# Reading an acidic, partly greasy site: a nanobody against a cyanobacterial methyltransferase

The target is a SAM-dependent methyltransferase from Cyanophyceae, possibly a single domain of it. Enzymes of this family transfer methyl groups from S-adenosylmethionine. The structures and the binding outcomes below all come from computation; nobody has measured any of them.

The chemical problem is a mixed surface. The target offers acids (E148, E160, E222, E225, E234), but they sit among greasy or aromatic residues such as F152, L156, Y227, F235 and C236. A binder has to answer the charge without wasting the hydrophobic patches.

Target sequence: MKNSIQNHYQNLASQYDKFWGDSSQFINFLTQAIIENLQLKPTDILVDLGCGTGIYSKEIRAQINLKNKIICVDPSDKMLEKIPNNSYYQTVVKDAVEFANEPGNYDKILIKEMIHHIDNKEKLLKGLFYRLNKQGILLIILLPPTIEYPLFKQALSVYESVQPHYNDLVNLCENIGFKTKVNFIDYNVSISKEKYFNMVKNRYMSLLSRFNDEELEQGLIEMRENYTNVSNLEFCDRFVFLVAKK

Starting nanobody: QVQLQESGGGLVQAGGSLRLSCTASGRTYPLKVMGWFRQAPGKDREFVAAIRWRLGKTDNAGSVKGRFTISRDNAKNTVYLQMNSLKPEDTAVYYCAANVGISQRDESEYAYWGQGTQVTVSS

This is the structural model for those sequences.
């Protein structure tokens, strides 16, 4: 797997319990931030582009009474099978670039954790610009260029070396015609030190597969030295919210 | 593992300004919070301001909000406390502190402390 940090956040809700616990609290928190940054109104037509199993679309409906179906787009029909076919959701099995370049008019578009899979980001974003109604908002949720995870130094360095900076995407959006704003959405994590060290020992992130057993053991020793006086590790799980307004 | 060195204290007249500096050395990459505390004669040490090392988010005590600004220079491993509109009640020993957790205001969570620098504000 070539994009270990990106895989950490794919299908965030289903993986969040596995790593940090309490996915319902996390989903609730992140969804509130999504609604705020989209400036979502009950009359809006919302597209969840790359929606996966629809976890965030479902939570959005729990928090705001939308009058229109949420348009849930994903290239995987198996992911979309998890979304009820009812008065709340319209499912669309389609590639994101193809969807963006077909006729349609939308008020708000959400892209979470999938933009890194798109080779032709310009074609995607240009298409979405035309799909958005005037004053429409595209929200792109990205991983940050640096993390606070309580890993050893070499692991943090690996992450920072492979994670692209969001400014490239900001520049692309502005060149297309969006007015952009970047917000940081921070979720605080408190996890048992011994649980976290065991997760690292078991290479819970695929970036940890880049270390052999000796390097990993040295990393664990380093982590114990860094955190000798605490029983819980506290850190921020940061998300980059790129708000692109038409 | 971490050494903190304050500088910039001194004597200043009321209404004046000072800039405190705190340079971190050693194994600094696990640090998440850098902060300033102060202790006036006969009083308990109190929170002044803090900054998230990697995130840049700041927090100021209400008594100094709008007058003091905390900032960080990533290249120098240094945090600054810009103190403007100083009052005699700001007279104290100012301590730099660092935390490997995320708590900003609770002094008991800070594992590393500088020696302190005296700030005296005269009428």
């Amino acid at each position: 797997m070539k994009n270990s940090i990106q895989n950490h956040y794919q299908n965030l809700a289903s993986q969040y319990d596995k790593f940090w616990g309490d996915s319902s609290q996390f989903i609730n928190f992140l969804t509130q931030a999504i609604i705020e940054n989209l400036q979502l109104k009950p009359t809006d037509i919302l597209v969840d582009l790359g929606c996966g199993t629809g976890i965030y679309s479902k939570e959005i409906r729990a928090q705001i009474n939308l009058k229109n179906k949420i348009i849930c787009v994903d290239p995987s029909d198996k992911m979309l099978e998890k979304i009820p076919n009812n008065s709340y959701y319209q499912t669309v099995v389609k590639d994101a670039v193809e969807f963006a370049n077909e006729p349609g008019n939308y008020d708000k578009i959400l892209i979470k954790e999938m933009i890194h899979h798109i080779d032709n980001k310009e074609k995607l974003l240009k298409g979405l610009f035309y799909r958005l109604n005037k004053q429409g908002i595209l929200l792109i949720i990205l991983l940050p260029p640096t993390i606070e995870y309580p890993l050893f130094k070499q692991a943090l360095s690996v992450y920072e070396s492979v994670q692209p900076h969001y400014n490239d995407l900001v520049n692309l959006c502005e060149n297309i015609g969006f007015k952009t704003k970047v917000n940081f959405i921070d979720y605080n994590v408190s996890i048992s030190k011994e649980k976290y060290f065991n997760m690292v020992k078991n290479r819970y992130m695929s970036l940890l597969s880049r270390f052999n057993d000796e390097e990993l053991e040295q990393g664990l020793i380093e982590m114990r030295e860094n955190y000798t006086n605490v029983s819980n590790l506290e850190f921020c799980d940061r998300f980059v919210f790129l708000v692109a307004k038409k | 593992q971490v050494q903190l060195q304050e500088s910039g204290g001194g004597l200043v007249q009321a209404g004046g300004s000072l800039r405190l500096s705190c340079t971190a050395s050693g194994r600094t990459y696990p640090l998440k919070v850098m902060g300033w505390f102060r202790q006036a004669p006969g009083k308990d040490r109190e929170f002044v301001a803090a900054i998230r090392w990697r995130l840049g988010k700041t927090d100021n005590a209400g008594s100094v909000k709008g007058r003091f600004t905390i900032s960080r220079d990533n290249a120098k491993n240094t945090v600054y406390l810009q103190m403007n509109s100083l009052k005699p009640e700001d007279t104290a020993v100012y301590y730099c502190a660092a935390n490997v957790g995320i708590s900003q205001r609770d002094e008991s969570e800070y594992a590393y402390w500088g020696q302190g620098t005296q700030v005296t504000v005269s009428s």

Numbering runs straight along each chain, not by an antibody scheme. In the starting model, CDR1 supplies R27 (salt bridge to target E225), Y29 and K32. CDR2 supplies R52 (salt bridge to E148), R54 and L55, and CDR3 supplies V100 and I102. "The parent sequence" means the best design so far.

## L55M and V100F

This variant combined L55→M in CDR2 with V100→F in CDR3. It was predicted to bind far more weakly than the parent sequence, which stayed in place. Before the changes, L55 packed against target E148, C236 and R238, and V100 against Y227. The model of the variant never settled on a reliable placement, so its contacts can't explain the loss, nor can either change be singled out.

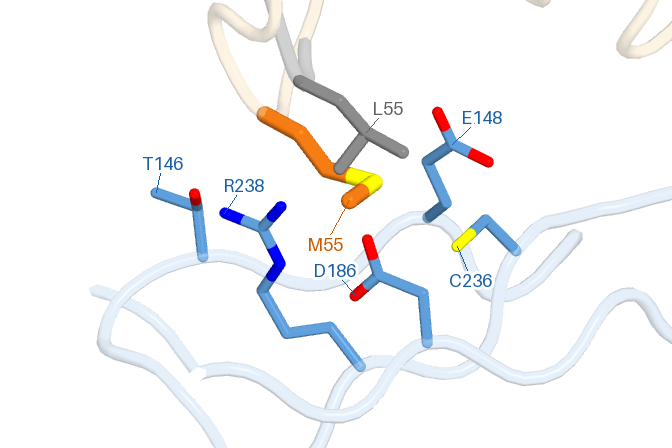
Close-up of L55M, with the old side chain in gray, the new one in orange and target residues T146, E148, D186, C236 and R238 in blue. Here and below, any dashes link polar atoms that lie close in one sampled model; some don't hold up in repeat predictions, and the text doesn't count them.

## K32R, G101L and S103Y

Here K32→R in CDR1 was joined by G101→L and S103→Y in CDR3. Our calculations indicated that the trio strongly disfavored complex formation, and the parent sequence was kept. K32 had packed on target E148, E234 and F235 and hydrogen-bonded to Y227. R32 instead hydrogen-bonded to the backbones of E148 and E234. L101 reached V230 and Y103 engaged E234, but R27 lost its salt bridge to E225 and Y29 its hydrogen bond to N226. The new bulk in CDR3 may have shifted the binder, though the three changes can't be separated.

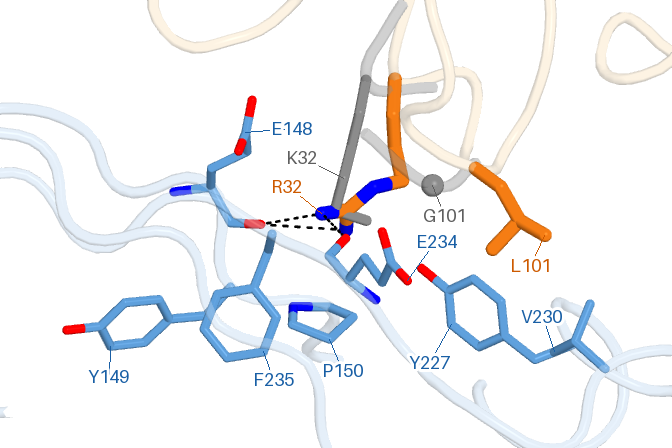
Close-up of K32R and G101L, with target residues E148, Y149, P150, Y227, V230, E234 and F235.

## R52L

This variant made one change, R52→L in CDR2. The predicted effect on binding was strongly detrimental, so R52 stayed. R52 had formed a salt bridge with target E148, whereas L52 only grazed E148 and C236. R54 picked up a hydrogen bond to the backbone of I147, while V100 lost its packing on Y227. The likely reason is simple: leucine has no charge with which to answer an acid.

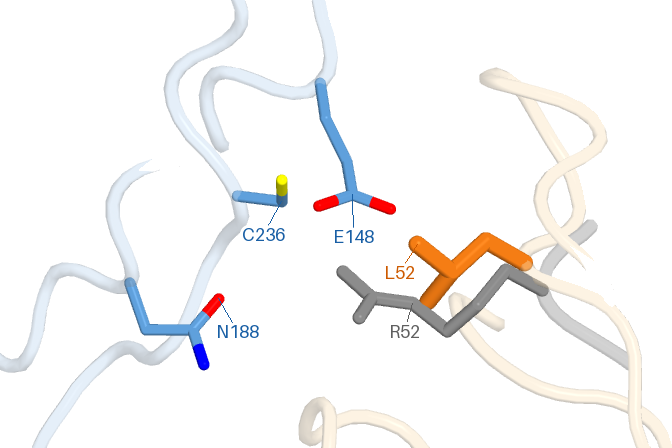
Close-up of R52L, with target residues E148, N188 and C236.

## K32D

K32→D, in CDR1, was also tested alone. Against the parent sequence, the variant was predicted to lose heavily on affinity, and K32 was retained. The lysine sits between target E148 and E234, packing on both and on F235, with a hydrogen bond to Y227. No dependable pose emerged for D32, so its contacts are unknown. Placing a negative charge beside two acids would be expected to cause repulsion, which fits the result.

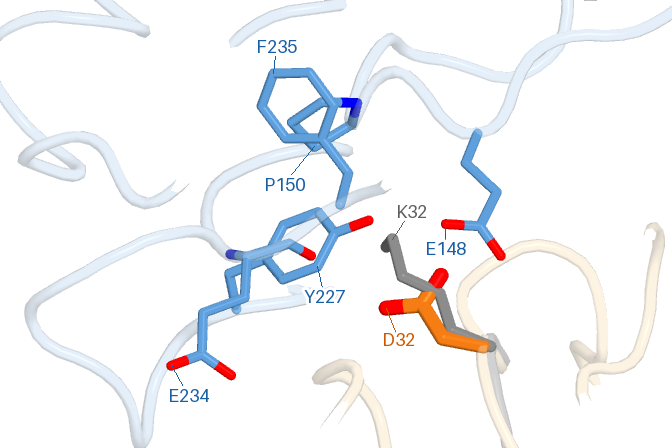
Close-up of K32D, the variant laid onto the earlier design's pose, with target residues E148, P150, Y227, E234 and F235.

## R52H, R54Y and V100E

Two CDR2 changes, R52→H and R54→Y, were combined with V100→E in CDR3. The variant is predicted to be much less able to bind the target, and none of the three was carried forward. The parent's R52 and R54 made salt bridges to target E148 and E160, and V100 packed on Y227. Together the changes removed two arginines and added an acid, a poor match for an acidic surface. The modelled pose was too uncertain to show which of them mattered.

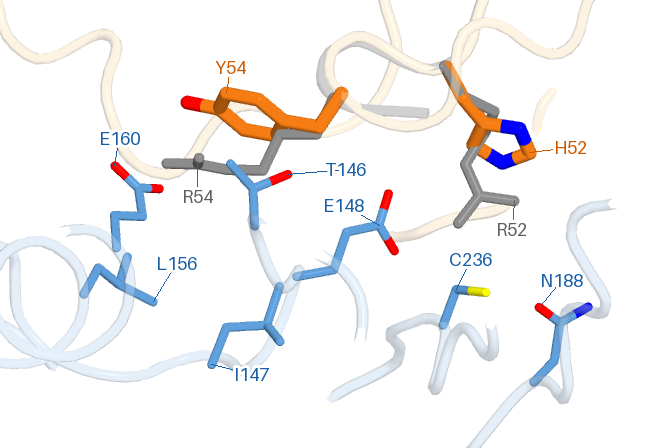
Close-up of R54Y and R52H, the variant laid onto the earlier design's pose, with target residues T146, I147, E148, L156, E160, N188 and C236.

## R52K, V100A and G101Y

This variant paired R52→K in CDR2 with V100→A and G101→Y in CDR3. Predicted binding was far worse than that of the parent sequence, which remained the reference. Lysine keeps the positive charge that R52 directed at target E148, so charge alone doesn't account for the drop. A100 offers less surface than V100 for packing on Y227, and Y101 adds bulk where glycine had barely touched E234. With no trustworthy pose, the cause stays open.

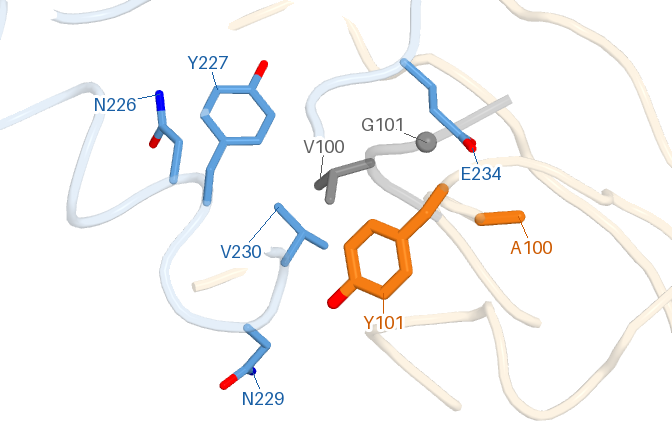
Close-up of G101Y and V100A, the variant laid onto the earlier design's pose, with target residues N226, Y227, N229, V230 and E234.

## Y29I and E109R

Y29→I in CDR1 was combined with E109→R at the far end of CDR3. This binder was predicted to bind more strongly than the parent sequence, and both changes were carried forward. Y29 had packed on target F152, K153, L156 and E222 and hydrogen-bonded to E222 and N226; I29 kept only the packing on K153. E109 had no steady contact, while R109 formed a salt bridge with E234. That new pairing of opposite charges may have outweighed the losses at position 29, but the two changes were not tested apart.

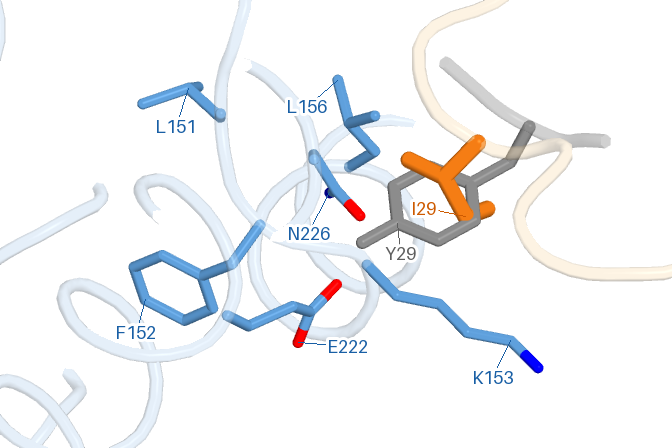
Close-up of Y29I, with target residues L151, F152, K153, L156, E222 and N226.

## I29Y, V33T and R54Y

This variant returned position 29 to tyrosine (I29→Y) and added V33→T in CDR1 and R54→Y in CDR2. Our calculations indicated that the set favored complex formation, and all three changes joined the parent sequence. Y29 regained packing on target F152 and L156 and hydrogen bonds to E222 and N226. Y54 gave up R54's salt bridge to E160, but packed on T146, I147, E148 and R238 and hydrogen-bonded to the backbone of T146. Position 33 had no steady contact before or after. Broader aromatic contact is a plausible reason for the gain, with credit shared.

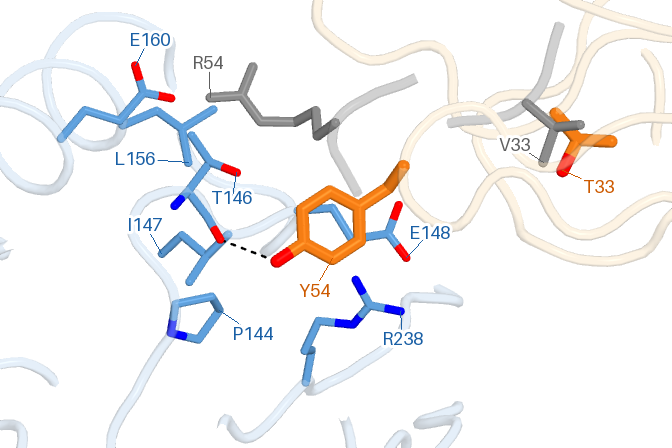
Close-up of R54Y and V33T, with target residues P144, T146, I147, E148, L156, E160 and R238.

## Y29G

Y29→G tested the CDR1 tyrosine by itself. The predicted effect on binding was detrimental, so Y29 stayed. Every contact made by Y29, from the packing on target F152, K153 and L156 to the hydrogen bonds with E222 and N226, vanished with the side chain. K57 gained a salt bridge with D186, yet the prediction still fell. Glycine simply has no side chain to fill this spot.

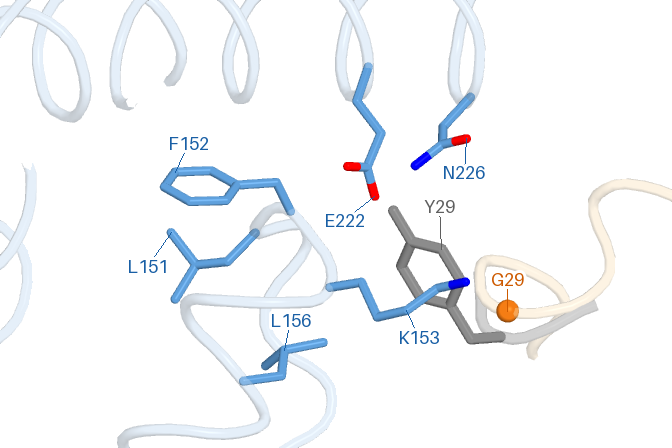
Close-up of Y29G, with target residues L151, F152, K153, L156, E222 and N226.

## Y54L, L55F and I102Q

Two CDR2 changes, Y54→L and L55→F, came with I102→Q in CDR3. Against the parent sequence, the variant was predicted to lose on affinity, and none was kept. L54 lost the hydrogen bond to the backbone of target T146 and the packing on R238. F55 and Q102, however, gained contacts: F55 with E148 and R238, Q102 as hydrogen bonds to N188 and the F235 backbone. The contact list therefore doesn't clearly explain the loss.

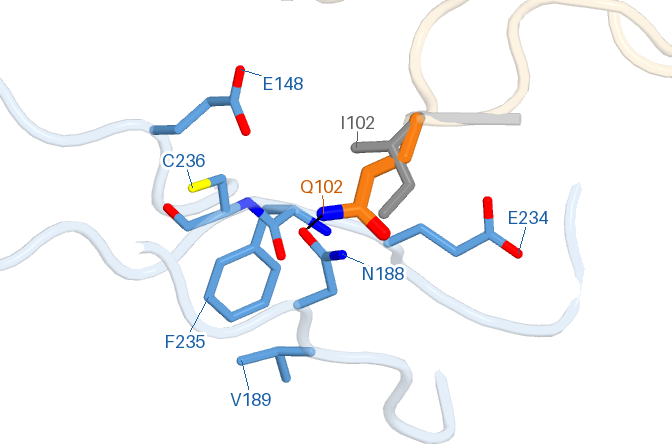
Close-up of I102Q, with target residues E148, N188, V189, E234, F235 and C236.

## S103L

S103→L changed one residue of CDR3. The variant is predicted to be far less able to bind the target, and S103 was kept. The backbone of S103 had hydrogen-bonded to target E234; L103 had no steady contact. Y29 also lost its packing on F152, and I102 its packing on N188. A bulky, greasy side chain beside an acid is probably a poor fit here.

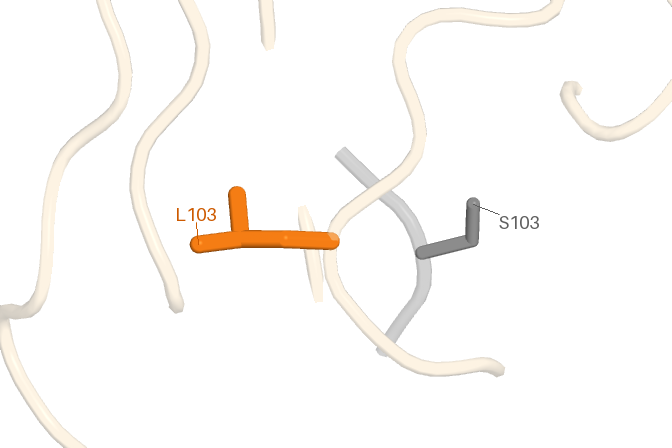
Close-up of S103L, the old binder laid onto the new pose; no target residue is close enough to be drawn.

## Y29H, K32Q and L55S

This variant joined Y29→H and K32→Q in CDR1 to L55→S in CDR2. Its predicted binding was far worse than that of the parent sequence, which was left unchanged. Q32 lacks the positive charge that K32 held near target E148 and E234, which may have contributed. The pose was unreliable, so the damage can't be divided among the three.

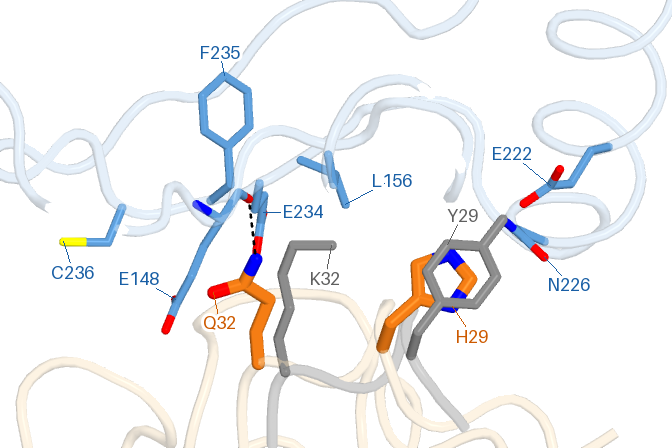
Close-up of Y29H and K32Q, with target residues E148, L156, E222, N226, E234, F235 and C236.

## Y54Q

Y54→Q changed only the CDR2 tyrosine. This binder was predicted to bind more weakly than the parent sequence, so Y54 remained. Q54 still hydrogen-bonded to target T146, but its packing shrank to E148, leaving I147 and R238 uncovered. Glutamine is polar enough for the hydrogen bond but lacks the aromatic ring, a likely reason for the drop.

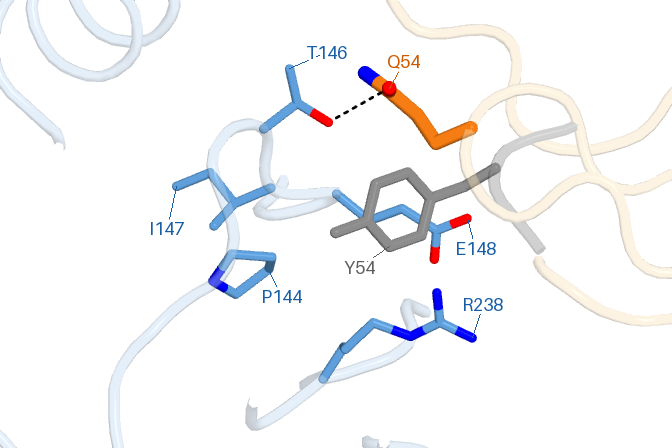
Close-up of Y54Q, with target residues P144, T146, I147, E148 and R238.

## R52S

R52→S was another single change in CDR2. Our calculations indicated that it disfavored complex formation, and R52 was kept. The salt bridge to target E148 disappeared, and S52 made no steady contact. K57 gained a salt bridge with D186, which evidently did not compensate in the prediction. Serine is short and uncharged, so it probably can't replace arginine here.

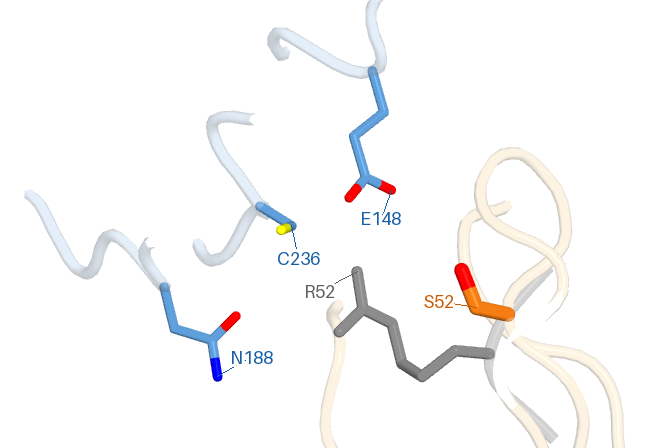
Close-up of R52S, with target residues E148, N188 and C236.

## K32I, Y54R and L55G

K32→I in CDR1 was combined with Y54→R and L55→G in CDR2. The predicted effect on binding was strongly detrimental, and the parent sequence stood. I32 packed on target F235 but lost E148, E234 and Y227. R54 kept a hydrogen bond to T146 and packing on E148, while G55 no longer touched C236. Isoleucine suits the greasy part of its surroundings but not the acids, a plausible share of the loss.

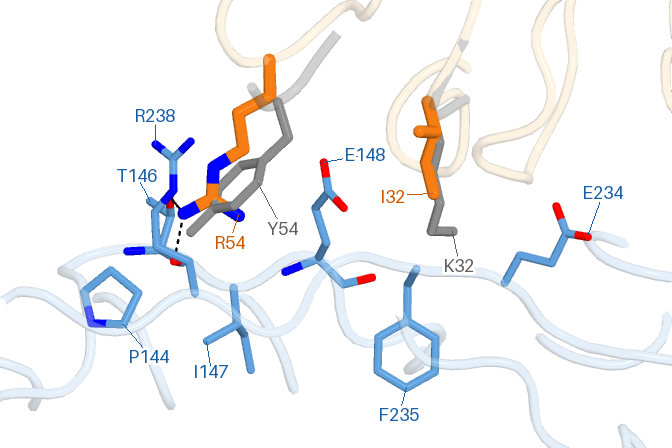
Close-up of Y54R and K32I, with target residues P144, T146, I147, E148, E234, F235 and R238.

## L55H

L55→H changed one CDR2 residue. Against the parent sequence, the variant was predicted to win on affinity, and H55 was carried forward. Both L55 and H55 packed on target C236, and the neighboring Y54 gained packing there as well. That is a small difference, so the contacts only partly explain the improvement.

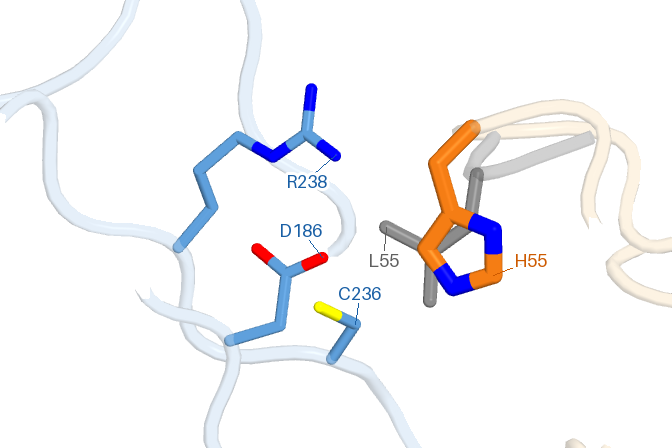
Close-up of L55H, with target residues D186, C236 and R238.

## The final design

The last variant is the overall best, predicted to bind far better than the starting nanobody. It carries V33T, R54Y, L55H and E109R, with Y29 back in its original form.

Final sequence: QVQLQESGGGLVQAGGSLRLSCTASGRTYPLKTMGWFRQAPGKDREFVAAIRWYHGKTDNAGSVKGRFTISRDNAKNTVYLQMNSLKPEDTAVYYCAANVGISQRDESRYAYWGQGTQVTVSS

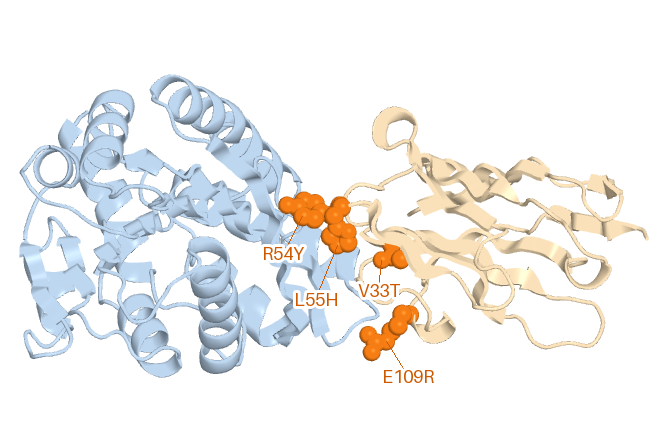
The whole final complex, with the target in pale blue, the binder in pale orange and the side chains that differ from the start as orange spheres.

## What this target wants from a binder

The predictions favor positive charge placed against particular acids. R52 facing E148 has the clearest support, since leucine and serine each lost when tested alone. K32, between E148 and E234, should stay lysine: aspartate failed alone, and arginine, glutamine and isoleucine all failed in combinations. R109 facing E234 looks useful, though it arrived alongside another change.

They also favor aromatic side chains that can hydrogen-bond. Y29 serves F152, L156, E222 and N226, and glycine there lost. Y54 covers T146, I147, C236 and R238, and glutamine there lost. Tyrosine at 54 also appeared in one failed combination, so its setting matters. At 55, histidine is favored over leucine, for reasons the contacts leave mostly open.

In CDR3, the safest course is to keep V100, G101, I102 and S103. Leucine at 103 was strongly disfavored by itself; the evidence at the other three comes only from combinations. Avoid acids near E148 and E234, avoid added bulk at 103, and don't count on a K57 salt bridge to D186 to rescue a lost contact elsewhere.